# Substitutions in a minibinder against a Cystobacterineae lipoprotein

The site on this Cystobacterineae lipoprotein poses a mixed chemical problem. Exposed strand backbone lies among aromatic, aliphatic and charged side chains, so a binder must cover greasy surface while replacing the hydrogen bonds that polar groups make with water. All structures and binding effects described here are computed, and none is measured.

Target sequence: MTARMTLEEAQRLVQSFIRAHGGDAQASGLNAKGFGGAALGDAQVYFEHVKDSGALKCSALIYRFRDAPRPGVIDGFRDEEKKGTDAGGGKVDYETENKSLFLSRTYGVVPSEQQFKEDVDRLVEASLVWGDEVFNRVADRVIPAK

Starting minibinder, 81 residues: SSKTIAERYAEVYDALTEEQYMALQRIARGRGRSPKPVSERIREVFPGVSEETLAIAELFVAVYRRSGIPSPERAEEFLSQ

Structure prediction before any mutation:
Amino acid sequence: MTARMTLEEAQRLVQSFIRAHGGDAQASGLNAKGFGGAALGDAQVYFEHVKDSGALKCSALIYRFRDAPRPGVIDGFRDEEKKGTDAGGGKVDYETENKSLFLSRTYGVVPSEQQFKEDVDRLVEASLVWGDEVFNRVADRVIPAK
Amino acid sequence: SSKTIAERYAEVYDALTEEQYMALQRIARGRGRSPKPVSERIREVFPGVSEETLAIAELFVAVYRRSGIPSPERAEEFLSQ
């Protein structure tokens, strides 16, 4: 990626998305450190402007682990991605500090507001499927009955 | 009773099996095409659950829906508001 998105450009995209879903864009956009999020019905999506790369990262929650997952669990989700399971344009992304699994997508070039909304909507919808149907399939495969 | 709701929450949370934790989080995400109320879905996870434990499990769902993090620390914050 040769283009760098500014925090102001990222903020406009995030605010536009929140506004399109009936939210308060002024109260729930990116903070000064570039972090934001939204609860959309049953789904949770997070936004981060990564200052060093000038990228906007969107992360739709799949699952929050209580304890660090066993070896092989995260790889099981990555295998689902490799098999072509619809990830809504995202990739499997595990955040270790908070033990949280996401479908994530990153923008370096500023998309249109309409394209951004369509992309994030697809990501969010996929995350709900991944947190239910896909999760059960991976768990059955990786965590045998003991 | 001598225990606070936050203390009871932590006890239930720590006592959850992995399967129960997964099932409660799934209920909390509300992916249901299921017409069942949350309380009925919780009783399926906890057969024979006491009314007190049912209330705590419902609180788990509420805490998760508010913050996405059902930890006892977030439940304390939730209850203090």
């Amino acid at each position: 990626m040769t283009a760098r998105m500014t925090l102001e450009e990222a903020q406009r995209l995030v605010q536009s998305f929140i506004r399109a879903h009936g939210g308060d864009a002024q109260a729930s956009g990116l903070n000064a450190k570039g972090f934001g999020g939204a609860a959309l019905g049953d789904a949770q999506v997070y936004f981060e402007h990564v200052k060093d790369s000038g990228a906007l990262k969107c992360s739709a929650l799949i699952y929050r682990f209580r304890d660090a997952p066993r070896p092989g669990v995260i790889d099981g989700f990555r295998d689902e991605e490799k098999k072509g399971t619809d990830a809504g344009g995202g990739k499997v992304d595990y955040e270790t500090e908070n033990k949280s699994l996401f479908l994530s997508r990153t923008y370096g070039v500023v998309p249109s507001e309409q394209q951004f909304k369509e992309d994030v909507d697809r990501l969010v919808e996929a995350s709900l499927v991944w947190g239910d149907e896909v999760f059960n399939r991976v768990a059955d495969r990786v965590i045998p009955a003991k | 009773s001598s225990k606070t709701i936050a203390e009871r929450y932590a006890e239930v949370y720590d006592a959850l099996t992995e399967e129960q934790y997964m099932a409660l989080q799934r209920i909390a995400r509300g992916r249901g095409r299921s017409p069942k109320p949350v309380s009925e879905r919780i009783r399926e996870v906890f057969p024979g659950v006491s009314e007190e434990t049912l209330a705590i499990a419902e609180l788990f769902v509420a805490v998760y829906r508010r913050s996405g993090i059902p930890s006892p620390e977030r439940a304390e914050e939730f209850l203090s508001q």

Each step makes substitutions in the baseline, the best binder design so far.

## Step 1: L16M and R29D

The L16M/R29D variant's predicted affinity sinks below the baseline. In the baseline, binder loop residue Leu16 makes a backbone hydrogen bond to target Arg66, and binder Arg29, in helix 2, bonds to the target's Leu61 backbone. The variant has no reliable placement. Aspartate cannot donate arginine's bond, although either substitution may be responsible.

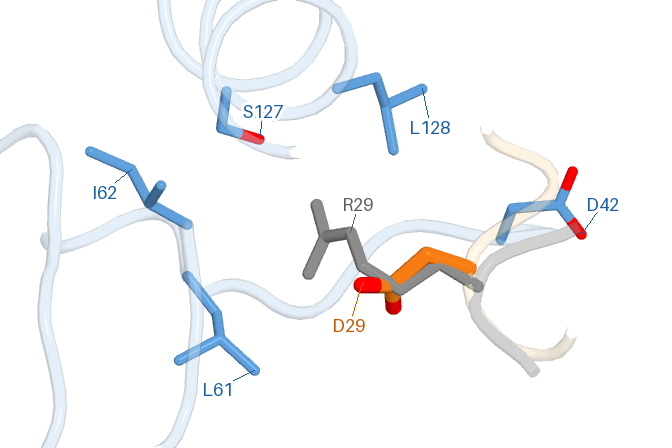
R29D overlaid on the earlier pose, with the old side chain gray, the new one orange, and target residues including Leu61 and Ile62 blue. Dashes in these pictures mark polar contacts in a single prediction; the description keeps to bonds found in a majority of the models.

## Step 2: G30K and R65K

Computed against the baseline, G30K with R65K is flat for binding. Binder Gly30 in helix 2 only grazes target Asp42, as binder Arg65 in helix 4 does target Gln44. Such marginal contacts may leave little to lose, but the variant's placement is uncertain. Neither substitution is kept.

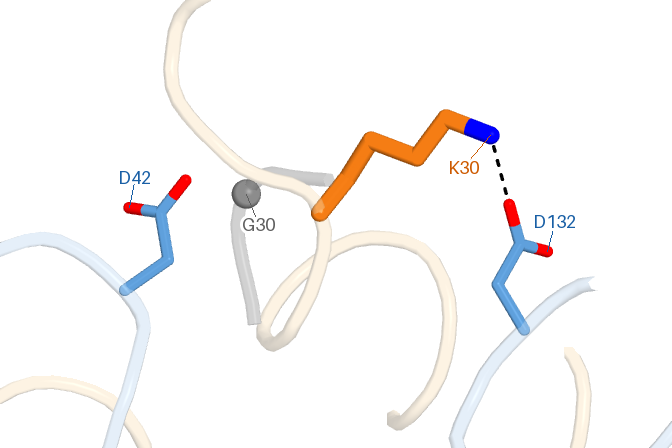
G30K near target Asp42 and Asp132.

## Step 3: Y21R

Introduced into this binder, Y21R is predicted to impair binding. Binder Tyr21, in helix 2, rests against target Tyr63 and Arg66 and hydrogen-bonds to the target's Arg64 backbone. No dependable pose emerges with arginine, which removes the ring and may repel the nearby target arginines.

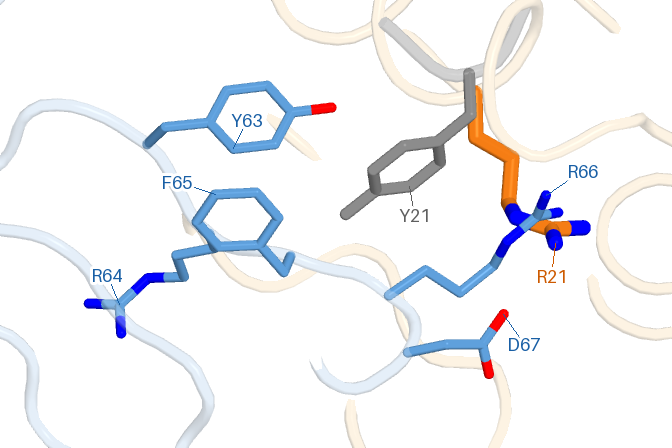
Y21R overlaid on the earlier pose, with target Tyr63, Arg64 and Arg66.

## Step 4: L16E and Q25E

In silico, L16E with Q25E looks like a downgrade. Binder Gln25, in helix 2, lies against target Tyr63 and bonds to the target's Arg64 backbone. Glutamate keeps the shape but lacks the amide donor, a plausible cost, although the pose is unresolved and the loop substitution may contribute.

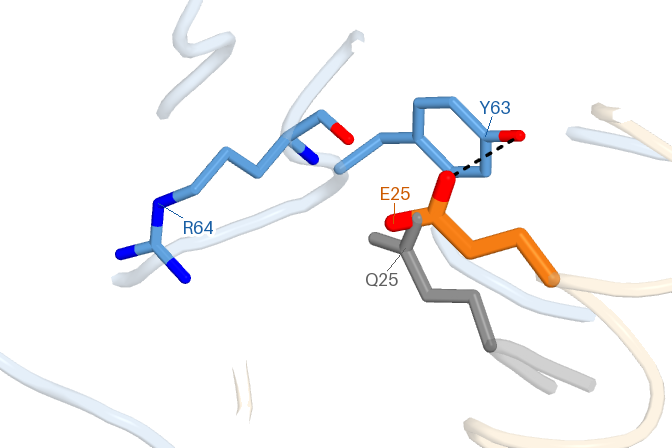
Q25E beside target Tyr63 and Arg64.

## Step 5: M22Q and R31L

The M22Q/R31L variant's modelled affinity stays level with the baseline. In binder helix 2, Gln22 retains methionine's contact with target Phe135 and adds target Tyr63. Binder Leu31 settles against target Leu128, which arginine only brushes. The extra packing brings no evident benefit, and the pair is dropped.

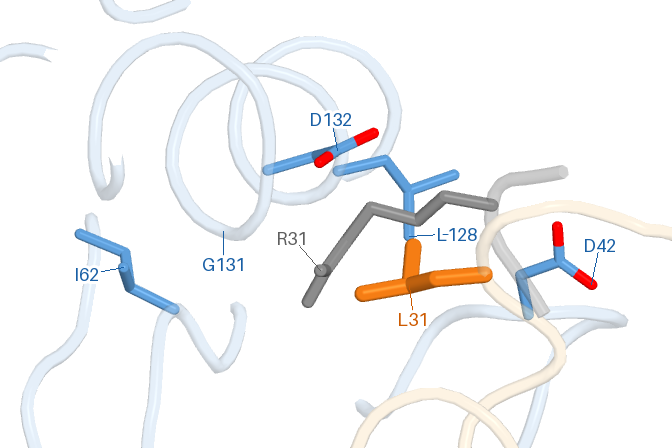
R31L with target Asp42, Ile62 and Leu128.

## Step 6: Y21H and R29M

The computed effect of Y21H with R29M is negative for binding. Both original side chains hydrogen-bond to target backbone, at Arg64 and Leu61 respectively. Histidine's shorter reach and methionine's lack of a donor could each explain why the variant cannot be placed reliably.

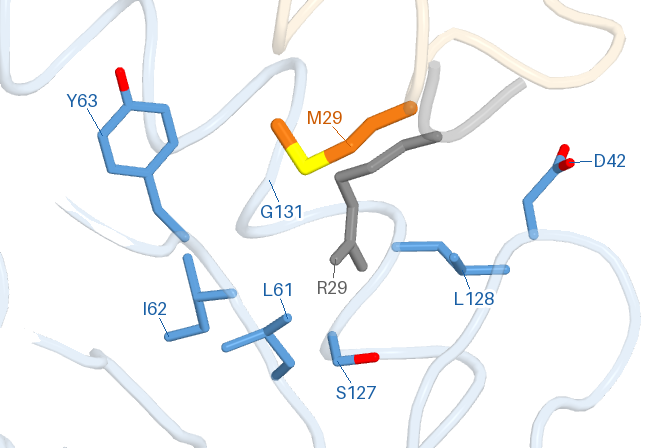
R29M near target Leu61, Ile62 and Ser127.

## Step 7: L16N and Y21I

Together, L16N and Y21I are expected to weaken binding. The original residues both engage target Arg66, and the new contacts are uncertain. Isoleucine offers neither tyrosine's flat ring nor its hydroxyl, though its effect is not isolated.

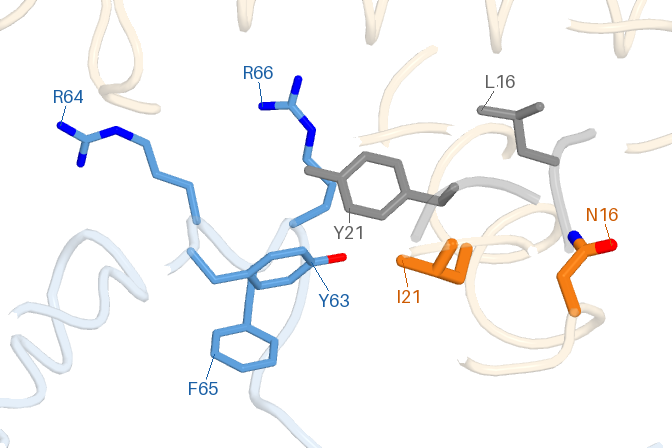
Y21I and L16N with target Tyr63 through Arg66.

## Step 8: Y21R and R26S

Checked computationally, Y21R with R26S appears to be a setback. Besides removing the tyrosine, this pair shortens binder Arg26 in helix 2, which hydrogen-bonds to target Asn136. No clear pose results. Since Y21R alone is unfavorable, serine's share is unknown.

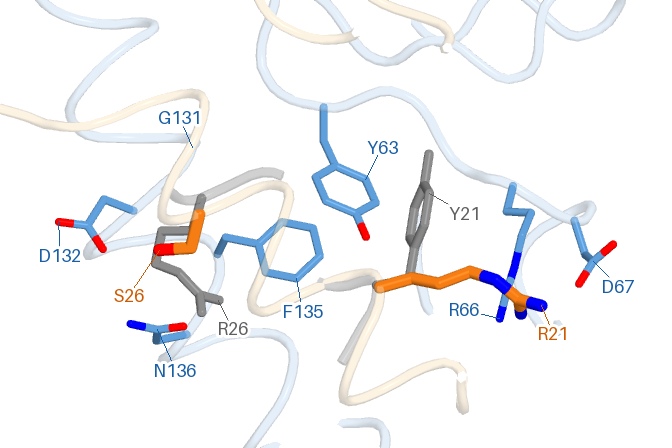
Y21R and R26S overlaid on the earlier pose, with target Tyr63, Arg66 and Asn136.

## Step 9: L16Q and Q25L

With L16Q and Q25L, predicted affinity falls below the baseline. Leucine might still cover target Tyr63, but cannot reproduce binder Gln25's bond to the target's Arg64 backbone. The pose is doubtful, and the loop substitution may also matter.

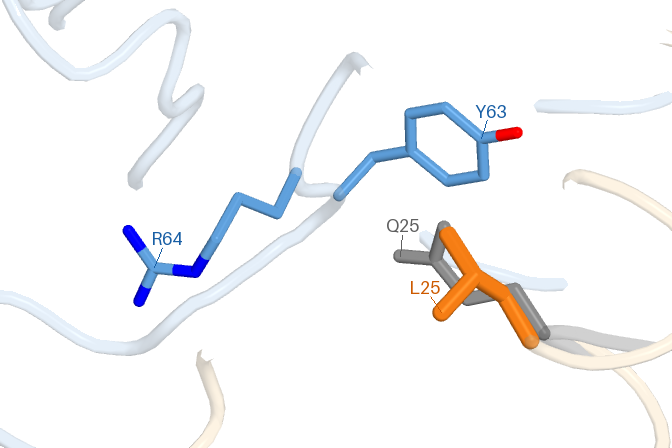
Q25L beside target Tyr63 and Arg64.

## Step 10: M22A and Y64D

Relative to the baseline, M22A with Y64D computes as unfavorable. Binder Met22 leans on target Phe135, while binder Tyr64, in helix 4, skims target Gln44 and Leu61. Both substitutions remove nonpolar surface, perhaps explaining the lack of a convincing pose.

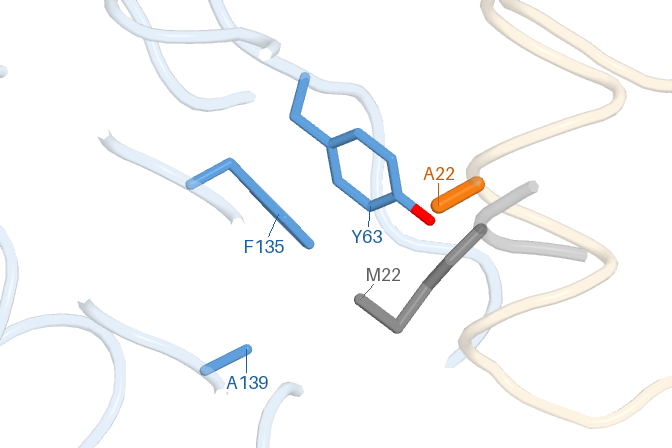
M22A with target Tyr63, Phe135 and Ala139.

## Step 11: R26V and I69V

Introducing R26V and I69V impairs modelled binding. Valine cannot replace binder Arg26's hydrogen bond to target Asn136, and it trims binder loop residue Ile69, which lies against target Arg64. With the variant's placement unsettled, either loss could be responsible.

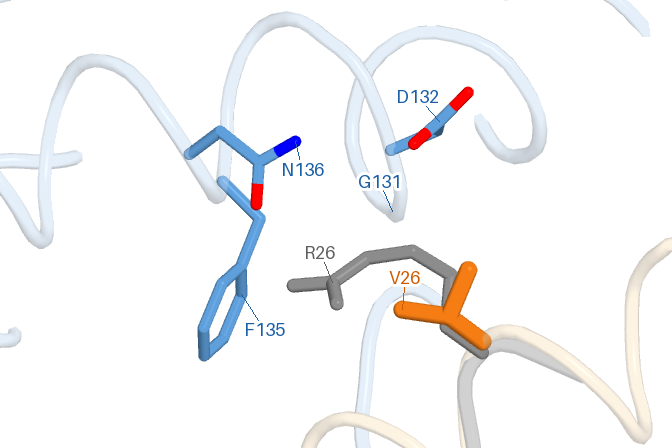
R26V overlaid on the earlier pose, with target Asp132, Phe135 and Asn136.

## Step 12: Y21R and R31L

In the model, Y21R with R31L makes a poorer binder. No trustworthy pose shows the leucine reaching target Leu128 as in step 5, and losing binder Tyr21 probably dominates. The starting design remains the baseline.

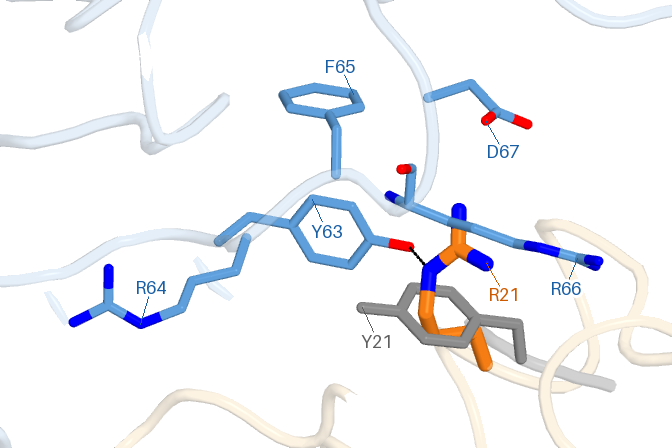
Y21R among target Tyr63, Arg64 and Arg66.

## Step 13: G30S

The G30S variant's predicted affinity rises above the baseline, and the substitution is carried forward. Serine, like glycine, only grazes target Asp42. However, binder Arg33 gains packing and a salt bridge with that aspartate, and binder Tyr21 reaches target Phe65. Replacing flexible glycine may help indirectly by steadying this part of helix 2.

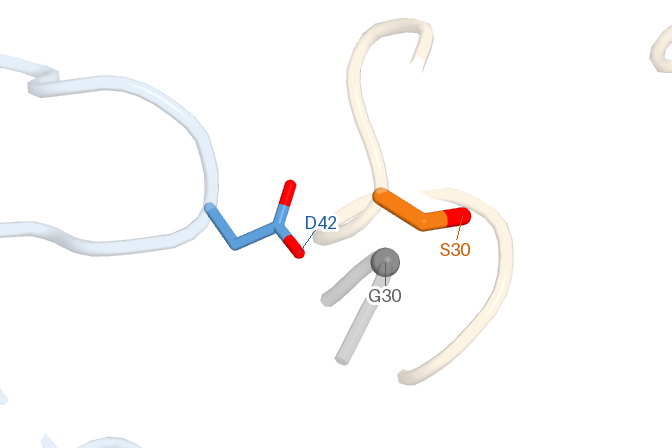
G30S beside target Asp42.

## Step 14: G32S and I69D

Computed against the new baseline, G32S with I69D is strongly positive for binding, and both are kept. Binder Gly32 has no steady contact, whereas Ser32 hydrogen-bonds to target Asp42 through backbone and side chain. Binder Asp69 preserves isoleucine's packing against target Arg64 and brings a complementary charge. Either could drive the gain.

Elsewhere, binder Tyr21 and Tyr64 gain packing with target Arg64 and Leu61 respectively, and binder Arg65 gains a backbone bond to target Gln44. Binder Arg29 loses a bond to the target's Ile62 backbone, and binder Arg33 its packing with target Asp42.

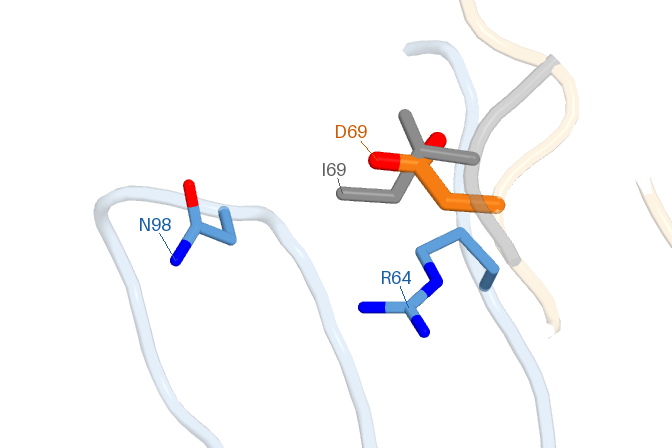
I69D with target Arg64 and Asn98.

## Step 15: S2G and S67T

S2G and S67T together have no appreciable predicted effect on binding and are not retained. Binder position 2 makes no lasting contact either way. In helix 4, binder Thr67 keeps serine's backbone bond to target Tyr46. A new backbone bond from binder Tyr64 to target Gln44 brings no apparent advantage.

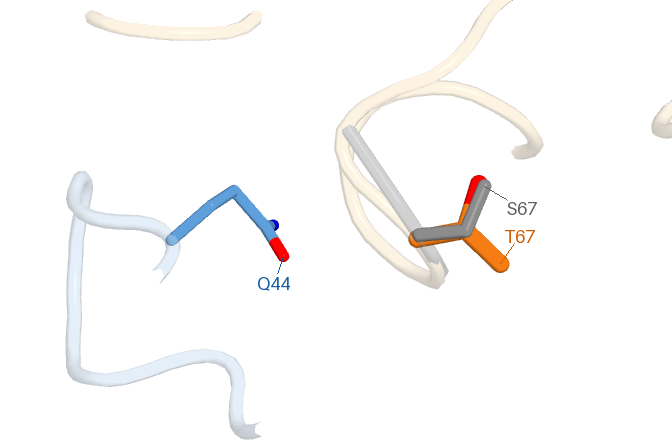
S67T near target Gln44.

## Step 16: Q25K and R26A

In silico, Q25K with R26A looks like a severe downgrade. The original side chains bond to the target's Arg64 backbone and Asn136, and the variant finds no credible pose. Lysine puts positive charge near target Arg64 while alanine removes a donor, so both may contribute.

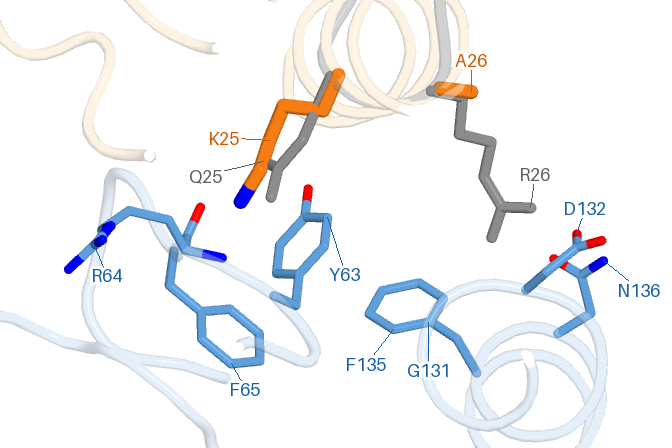
R26A and Q25K overlaid on the earlier pose, with target Tyr63, Arg64 and Asn136.

## Step 17: M22I and R31A

The M22I/R31A variant's expected affinity exceeds that of the baseline, which it replaces. Binder Ile22 covers target Tyr63 and Phe135, as methionine now does, possibly with less flexibility to lose. Binder Ala31 keeps arginine's backbone bond to target Asp42, which needs no long side chain. Neither substitution is tested alone.

Binder Arg29 gains packing with target Ile62, and binder Tyr64 and Arg65 gain hydrogen bonds to target Gln44 and Gly41 respectively. Binder Tyr21 loses its packing against target Arg64.

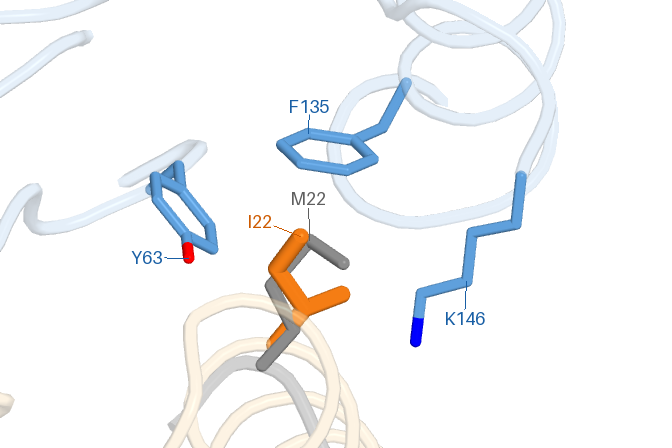
M22I with target Tyr63, Phe135 and Lys146.

## Step 18: L16Y and A31L

The computed outcome of L16Y with A31L is neutral, so the baseline stands. The positions keep their respective backbone bonds to target Arg66 and Asp42, which may explain the tolerance, although binder Arg33 loses its salt bridge to that aspartate.

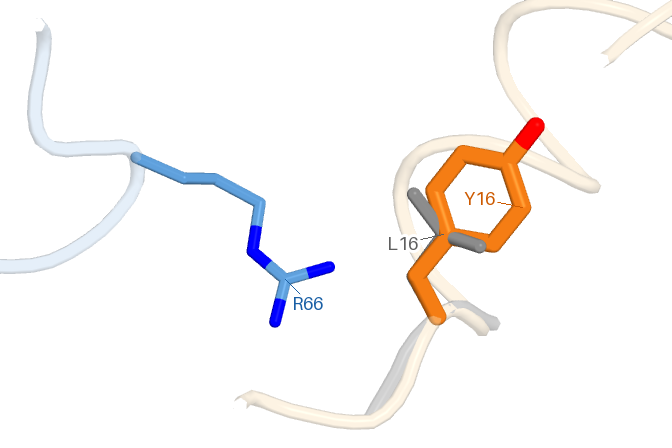
L16Y beside target Arg66.

## Step 19: Y21H

Placed in this binder, Y21H is predicted to weaken binding and is not kept. Histidine still touches target Arg66 but loses tyrosine's packing with target Tyr63 and its bond to the target's Arg64 backbone, probably through shorter reach. Binder Glu18 also loses its salt bridge to target Arg70 and approaches the like-charged target Asp67. New packing by binder Ile22 and Arg26 apparently does not compensate.

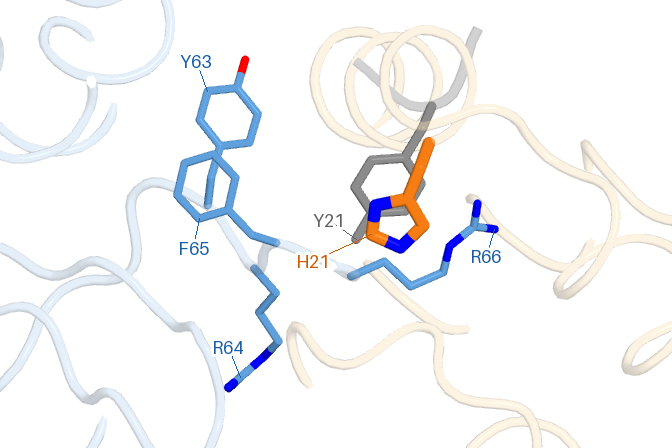
Y21H with target Tyr63 through Arg66.

## The final design: M22I, G30S, R31A, G32S and I69D

The best design comes from step 17. It has a confidently modelled interface and is predicted to bind far better than the start.

Final sequence: SSKTIAERYAEVYDALTEEQYIALQRIARSASRSPKPVSERIREVFPGVSEETLAIAELFVAVYRRSGDPSPERAEEFLSQ

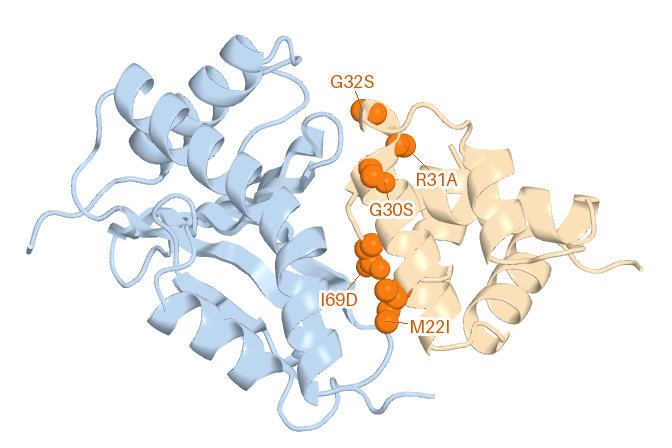
The final complex, with the target pale blue, the binder pale orange, and side chains that differ from the start as orange spheres.

The predictions favor a binder that hydrogen-bonds to the target's Leu61 to Arg64 backbone while covering target Tyr63 and Phe135. Binder helix 2 does this with tyrosine at 21, a sizeable side chain such as isoleucine at 22, glutamine at 25 and arginine at 29. Binder Glu18 and Arg26 pair with target Arg70 and Asp132.

Around target Asp42, the predictions favor small binder residues at 30 to 32, serine, alanine and serine, followed by Arg33. Only Ser30 is supported in isolation. Binder Tyr13, Leu16 and the stretch from 64 to 69 extend the interface largely through backbone bonds and packing, with aspartate accommodated at 69.

The models disfavor replacing binder Tyr21. On the weaker evidence of paired substitutions, they also disfavor replacing the hydrogen-bonding side chains at binder positions 25, 26 and 29, or stripping bulk from 22 and 64 together.